# Fitting a nanobody to a DUF370 protein

Picture a phenylalanine on a helix, with its ring within reach of a binding partner. It belongs to our target, a DUF370 domain-containing protein from Natranaerobius, and the partner is a nanobody of 118 residues.

The target sequence, possibly a single domain of the protein: MFVHIGDNIVLPIKEIVGIFDISVLEDKATRDFLKISEEEGFVKNNKYDNRERSFVLTGQNIYFSPITSVTLKKRIEKIYNQQDGDLFEQEEEDEIDNT

The starting nanobody: QVQLVESGGGLVQAGGSLRLSCAASGSTFSNLIMGWYRQAPGKQRDFLAVITGEGMPLYADSVKGRFTISRDNAKNTAYLQMNSLKVEDTAVYYCAAIDFLSSGKSYWGQGTQVTVSS

In silico complex, binder last:
């Protein structure tokens, strides 16, 4: 199972450790973690100039995304629901009920 | 809210070794990314190393090969093994934690003094 995170980047969902809002970069420790990760070659797409909305941590790499962390998490949930089938009615009910 | 307590600092001769410990409480430890920093007098607080919940370490170039970060999730403790210490390593050493599961906020310990004499 795969999720599209923007700019033609598709990631295996099983490799995703976390998805974080870009605002966490206001935190110094988080900035330093991403800076050292970039210097060590673990940031694969760091060319977004102030358009980043989230970043995705995998076991081996970090990816910035123009898509919000909330939206990416919903995409992953939707993919699992479509494959599982048991949650299809829950999604359809939410859409029909004007949630 | 995460609480961090550093220990293991002290006086050591150049070429010697020290092991720093950081005991964490107040959150599920395996969800924390743990890091070590230092601040020498008149200097900015410098990043040294970080280790993910799964145990992947990353190091600043200044300490690569001499320092080893590790963690023991059963003891809720992160470690910094410092070998081949130099006078330039004299600083207050700080433990940090990043809670990526809940808020992405960082937490800091009080610091422990490391003094390397020639």
């Amino acid at each position: 199972m795969f999720v599209h995170i923007g700019d033609n980047i598709v990631l295996p969902i099983k490799e995703i450790v976390g998805i974080f809002d870009i605002s966490v970069l206001e935190d110094k420790a988080t900035r330093d973690f991403l800076k050292i990760s970039e210097e060590e070659g673990f940031v694969k797409n760091n060319k977004y100039d102030n358009r980043e909305r989230s970043f995705v941590l995998t076991g081996q790499n970090i990816y910035f995304s123009p898509i919000t962390s909330v939206t990416l998490k919903k995409r992953i949930e939707k993919i699992y629901n479509q494959q599982d089938g048991d949650l299809f009615e829950q999604e359809e009910e939410d859409e029909i009920d004007n949630t | 809210q995460v609480q961090l307590v550093e220990s293991g600092g002290g006086l050591v001769q150049a070429g010697g070794s020290l092991r720093l410990s950081c005991a964490a409480s107040g959150s599920t430890f395996s969800n924390l990314i743990m890091g070590w920093y230092r601040q020498a007098p008149g200097k900015q607080r410098d990043f040294l190393a970080v280790i993910t919940g799964e145990g992947m370490p990353l190091y600043a170039d200044s300490v690569k090969g001499r320092f080893t970060i590790s963690r023991d999730n059963a003891k809720n403790t992160a470690y910094l093994q410092m070998n081949s210490l130099k006078v330039e390593d004299t600083a207050v050493y700080y433990c940090a934690a990043i809670d990526f599961l809940s808020s992405g906020k960082s937490y800091w310990g009080q610091g422990t003094q490391v003094t390397v004499s020639s």

Every structure and every rise or fall in binding comes from computation, and no measurement has confirmed them. Numbering runs sequentially along each chain and follows no antibody scheme.

That phenylalanine is target F33, and at the start the binder's I33, V50 and F100 rest against it. Nearby, binder Y37 hydrogen-bonds to target D32, and binder K64 forms a salt bridge with target E40. A script picks the edits, always in the binder, and we compare each mutant with the baseline, the best design so far.

## 1. I33V, G53F, Y59F and L101F

The predicted binding outcome for I33V, G53F, Y59F and L101F, set against the starting design, is a gain. In CDR2, G53 has no steady contact, whereas F53 packs against target V17 and L57. In CDR3, L101 only grazes target F20, whereas F101 lies against both V17 and F20. Binder E54 also gains contact with target G59.

The other edits change little: V33 in CDR1 still meets target F33, and position 59 in CDR2 stays peripheral. Covering hydrophobic strand residues with aromatic rings plausibly explains the gain, though this mutant cannot divide the credit. All four edits go forward.

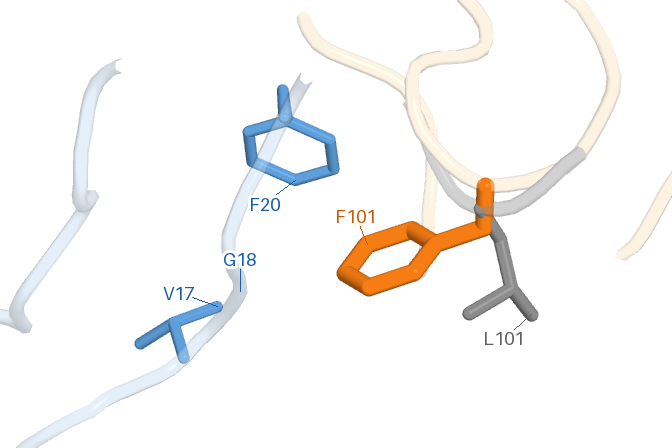
L101F beside target V17, G18 and F20, with the old side chain in gray, the new one in orange and target residues in blue. Only one of the repeated predictions is pictured each time, with dashes for its possible hydrogen bonds; some don't hold up in repeat predictions, and the text doesn't count them.

## 2. M56L and S106N

Once M56L and S106N are in the sequence, predicted affinity is higher. L56 in CDR2 packs on target F42, as the methionine does. In CDR3, S106 hydrogen-bonds to target D27; the longer asparagine instead bonds to the backbone of target A29 and T30, makes a further bond to T30 and leans on A29.

Elsewhere, binder R45 gains a backbone hydrogen bond with target K28 and binder W108 reaches target A29, while binder F53 loses target L57. A closer fit to the start of the helix may help, but either edit could be responsible. Both join the baseline.

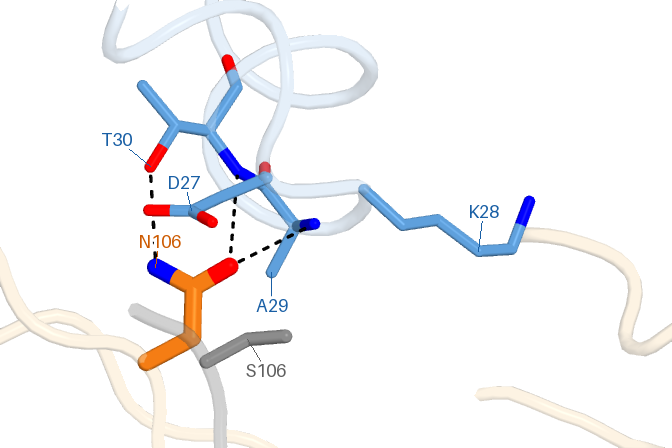
S106N with target D27, K28, A29 and T30.

## 3. F59M and I98F

For the F59M and I98F mutant, predicted binding deteriorates sharply. In the baseline, binder F59 just brushes target I36, while I98 in CDR3 sits against target A29 and F33. The mutant cannot be placed confidently on the target, so its contacts are unknown. A rigid ring may fit poorly where isoleucine meets the helix, although F59M could contribute. Neither edit is kept.

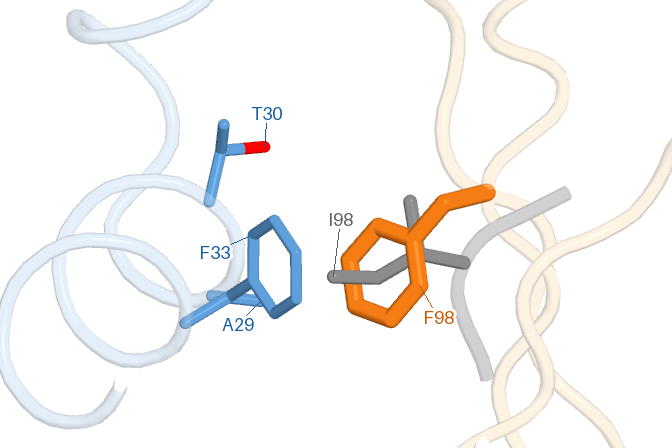
I98F with target A29, T30 and F33.

## 4. A96V and N106Q

The computed outcome for A96V and N106Q, relative to the baseline, is a large loss. Binder A96, at the base of CDR3, lightly touches target A29, and N106 hydrogen-bonds to target A29 and T30. No reliable pose emerges for the mutant. Glutamine's extra carbon could carry the amide past its partners, or valine could crowd the base of the loop. The baseline stands.

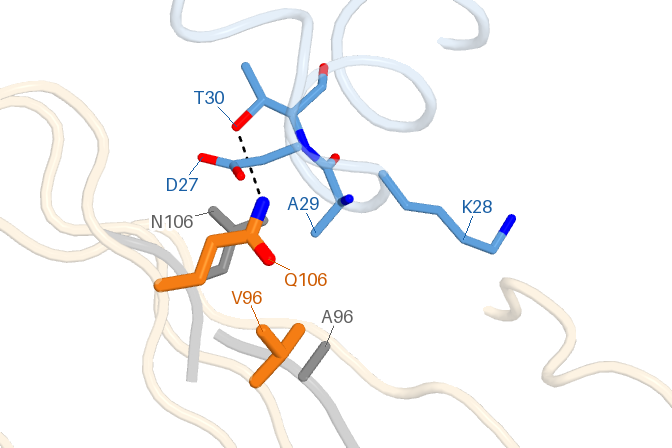
N106Q and A96V with target D27, K28, A29 and T30.

## 5. L58Q and G104V

With L58Q and G104V in place, affinity is expected to be far lower. L58 in CDR2 packs along target I36 and E40, and G104 in CDR3 passes close to target F20 and T30. The mutant's placement is uncertain, so we can only infer a cause. Glutamine puts a polar group against a hydrophobic isoleucine, and valine restricts a backbone that glycine leaves flexible. Both edits are dropped.

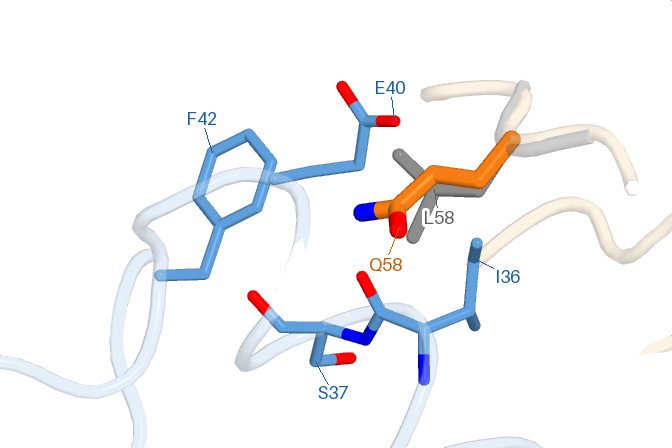
L58Q, laid onto the earlier design's pose, with target I36, S37, E40 and F42.

## 6. F100I and F101Y

For the F100I and F101Y mutant, modelled binding falls steeply. In the baseline, binder F100 touches target F20, F33, F55 and L57, bridging helix and strands, while binder F101 covers target V17. The mutant yields no trustworthy complex. Isoleucine may be too small to span that hydrophobic cluster, and tyrosine brings a hydroxyl to a nonpolar patch. We keep both phenylalanines.

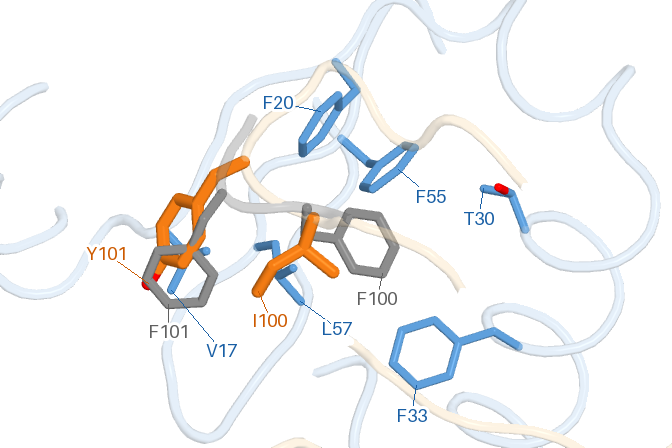
F100I and F101Y, laid onto the earlier design's pose, with target V17, F20, T30, F33, F55 and L57.

## 7. F101L

The predicted result of F101L, measured against the baseline, is a large loss. F101 packs on target V17, but the leucine holds no steady contact with the target. Binder F53 regains target L57, and binder W108 loses target A29.

Because this edit stands alone, we can assign the effect to position 101. Hydrophobicity is apparently not enough here, and the ring's reach or flat shape seems to matter. F101 stays.

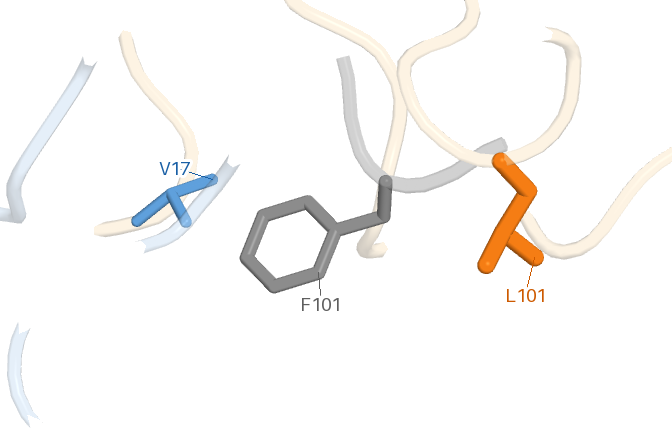
F101L with target V17.

## 8. F100V and F101E

Once F100V and F101E are introduced, computed affinity is much lower. The edits remove the ring that meets target F20, F33, F55 and L57, along with the ring on target V17, and no dependable pose remains. Valine would probably leave a gap, while glutamate would bring a charge to a greasy surface. The baseline is unchanged.

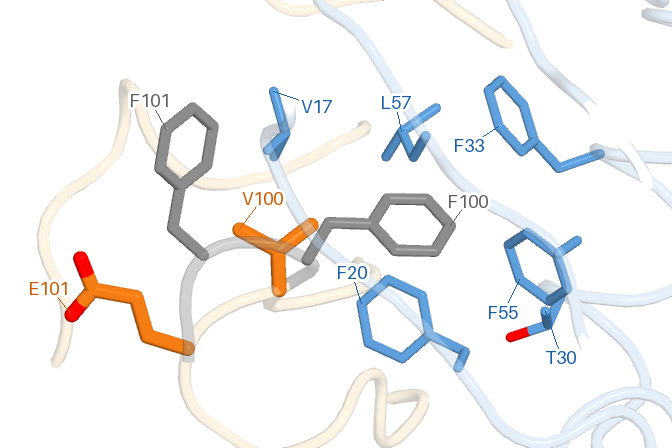
F100V and F101E, laid onto the earlier design's pose, with target V17, F20, T30, F33, F55 and L57.

## 9. I98W and F101M

For the I98W and F101M mutant, binding is predicted to weaken greatly. Baseline I98 contacts target A29 and F33, and F101 contacts target V17; where their replacements sit is unresolved. Tryptophan may be too bulky against the helix, and methionine, like leucine, may be a poor substitute for the ring at 101. Neither goes forward.

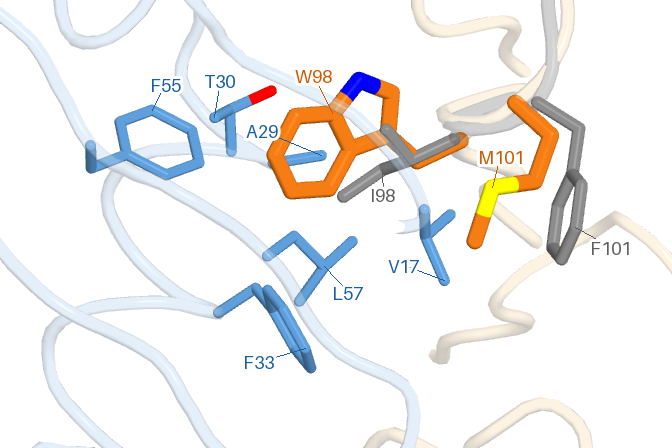
I98W and F101M, laid onto the earlier design's pose, with target V17, A29, T30, F33, F55 and L57.

## 10. F59Y and F100L

The modelled outcome for F59Y and F100L, compared with the baseline, is a heavy loss. Binder F59 only skims target I36, whereas F100 is set among target F20, F33, F55 and L57. The mutant has no convincing pose. Suspicion falls on F100L, since leucine offers less surface to those aromatic neighbours, but this pair alone cannot settle it. We set the mutant aside.

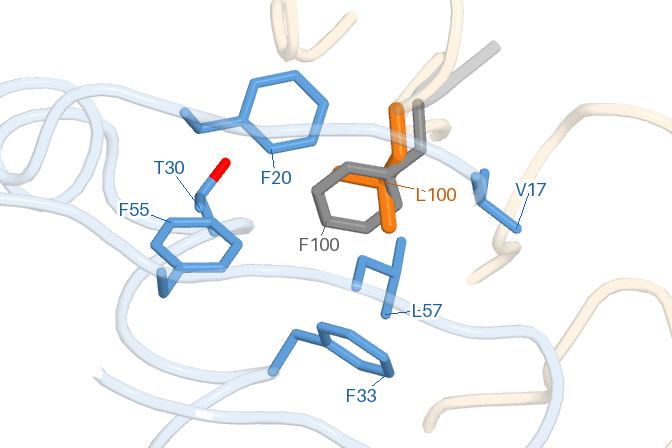
F100L, laid onto the earlier design's pose, with target V17, F20, T30, F33, F55 and L57.

## 11. F59Y

With F59Y alone in the sequence, predicted affinity is higher. Tyrosine grazes target I36 just as phenylalanine does, so the contacts do not explain the gain. The result does clarify the previous mutant: since F59Y helps by itself, F100L is the likely source of that loss. Y59, the starting residue, returns to the baseline.

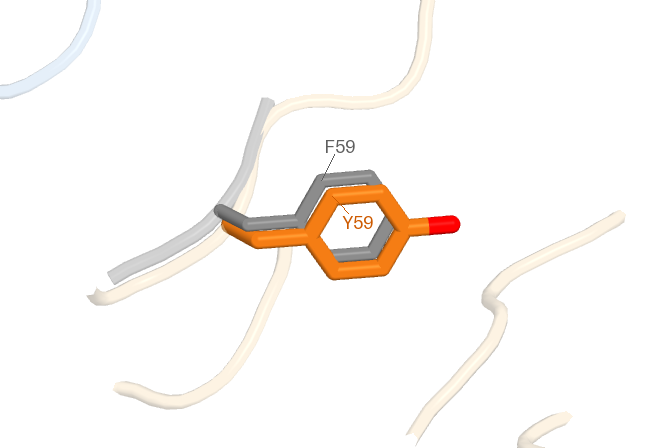
F59Y, with no target residue close enough to be drawn.

## 12. T52W and N106S

For the T52W and N106S mutant, binding is predicted to improve. T52 in CDR2 scarcely reaches target F33. Tryptophan packs on it and extends across target L57, G59, Q60, N61 and I62, linking the helix to two strands and the loop between them.

Serine at 106 gives up asparagine's bonds to target A29 and T30 and restores those to target D27. Binder G104 gains a backbone hydrogen bond to target T30 and binder L58 gains contact with target S37, while binder E54 loses its packing on target G59. The broad indole surface is an appealing explanation, but it is not tested apart from N106S. Both edits are carried forward.

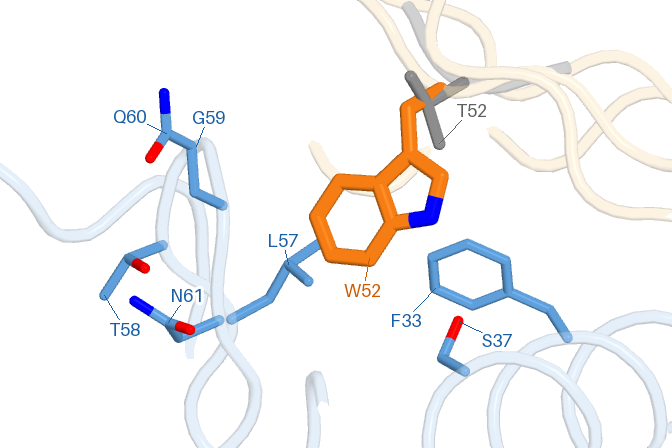
T52W with target F33, S37, L57, T58, G59, Q60 and N61.

## 13. I98V and S106Y

The predicted effect of I98V and S106Y, relative to this baseline, is a large loss. Binder I98 now packs on target A29, T30 and F33, and S106 bonds to target D27. The mutant's position on the target is in doubt. Valine may underfill the isoleucine's space, and tyrosine may be too large for a spot that accepts serine or asparagine. Both are discarded.

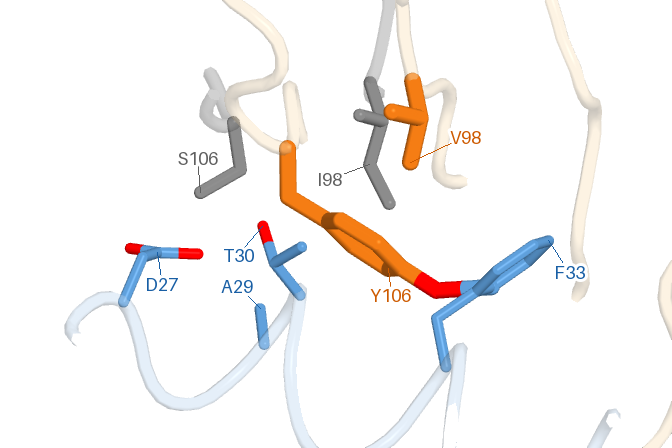
S106Y and I98V with target D27, A29, T30 and F33.

## 14. L58I and I98F

Once L58I and I98F are present, expected affinity is far lower. Baseline L58 lies along target I36, S37 and E40, and I98 against target A29, T30 and F33. No clear binding arrangement emerges for the mutant. Isoleucine branches closer to the backbone than leucine and may fit the helix differently. I98F has now appeared in two losing mutants, which suggests a problem without isolating it. The baseline holds.

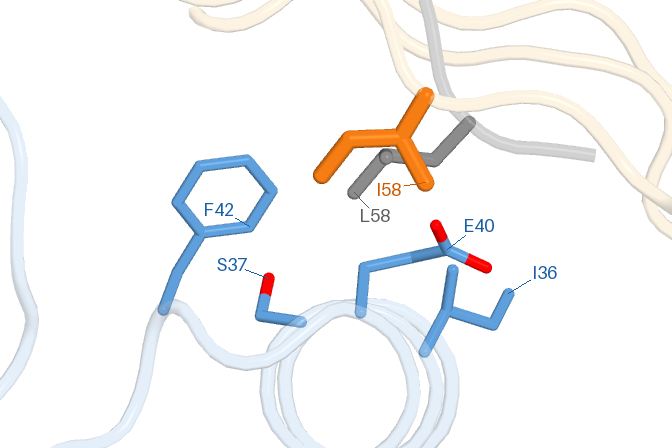
L58I with target I36, S37, E40 and F42.

## 15. W52Y, I98M, G104S and K105S

For the mutant combining W52Y, I98M, G104S and K105S, computed binding deteriorates badly. In the baseline, W52 stretches from target F33 to I62, I98 packs on the helix, G104 bonds to target T30, and K105 in CDR3 only brushes target D27 and T30. The mutant cannot be positioned with confidence. Tyrosine's smaller ring, methionine's different shape or the loss of glycine's flexibility could each matter. None of the edits is kept.

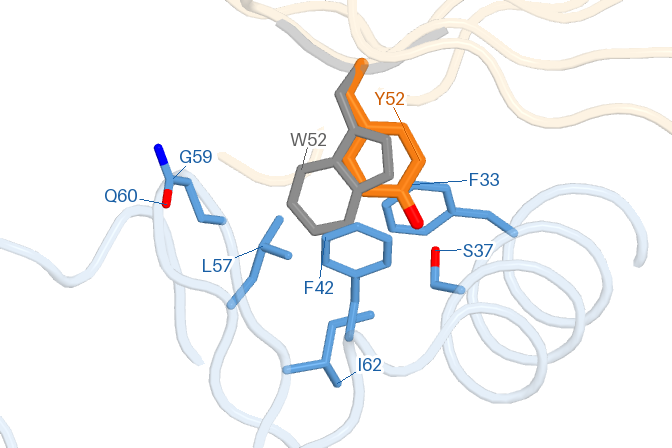
W52Y, laid onto the earlier design's pose, with target F33, S37, F42, L57, G59, Q60 and I62.

## 16. W52F, E54P, I98G and K105S

The predicted outcome for W52F, E54P, I98G and K105S, against the baseline, is a steep loss, and the pose is unreliable. Phenylalanine probably covers less of the patch between target F33 and I62, and glycine removes the side chain that meets target A29, T30 and F33. Binder E54 and K105 hardly touch the target, though proline could reshape CDR2. We cannot single out a cause, and the baseline remains.

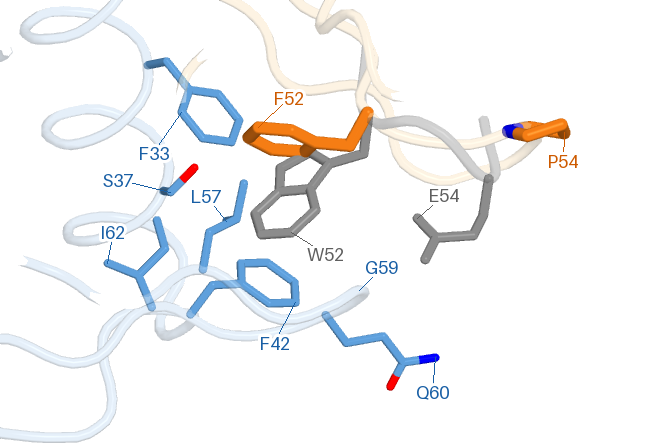
W52F and E54P, laid onto the earlier design's pose, with target F33, S37, F42, L57, G59, Q60 and I62.

## The resulting design

The best design overall is mutant 12: QVQLVESGGGLVQAGGSLRLSCAASGSTFSNLVMGWYRQAPGKQRDFLAVIWFEGLPLYADSVKGRFTISRDNAKNTAYLQMNSLKVEDTAVYYCAAIDFFSSGKSYWGQGTQVTVSS

It differs from the start by I33V, T52W, G53F, M56L and L101F, with positions 59 and 106 back at their original residues. It is predicted to bind far better than the starting nanobody, and its modelled interface is confident.

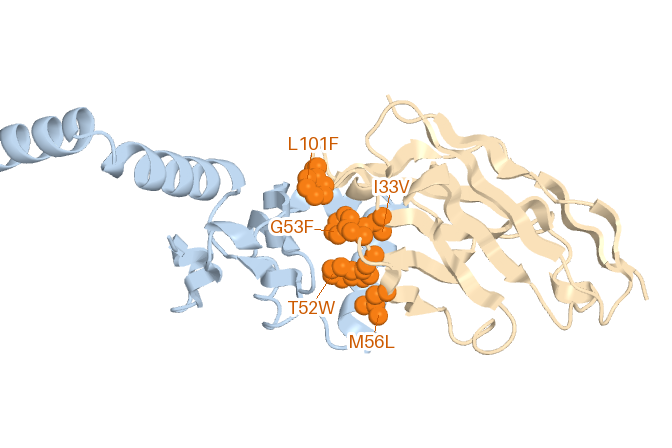
The whole final complex, with the target in pale blue, the binder in pale orange and the side chains that differ from the start as orange spheres.

## What this target wants from a binder

The predictions favor aromatic cover over the hydrophobic surface formed by target F33 and the neighbouring strands. Binder F100 bridges helix and strands, W52 reaches from target F33 to I62, and F53 and F101 cover target V17. The evidence is most direct for F101, strong for F100, and drawn only from combined edits for W52 and F53.

Around those rings, the favored design uses aliphatic side chains: binder V33, V50 and I98 on target F33, L58 on target I36, and L56 on target F42. At the polar rim it keeps glycine at 104 and a small hydrogen-bonding residue at 106, either serine or asparagine. Tyrosine is preferred to phenylalanine at 59, for reasons the contacts leave open. The links from binder Y37 to target D32 and from binder K64 to target E40 persist, but no edit tests them.

The predictions argue against giving up the phenylalanine at 100 or 101, even for another hydrophobic residue. More tentatively, because these edits always come with others, they disfavor shrinking W52, replacing I98 or L58, and adding bulk at 104 or going beyond asparagine's size at 106.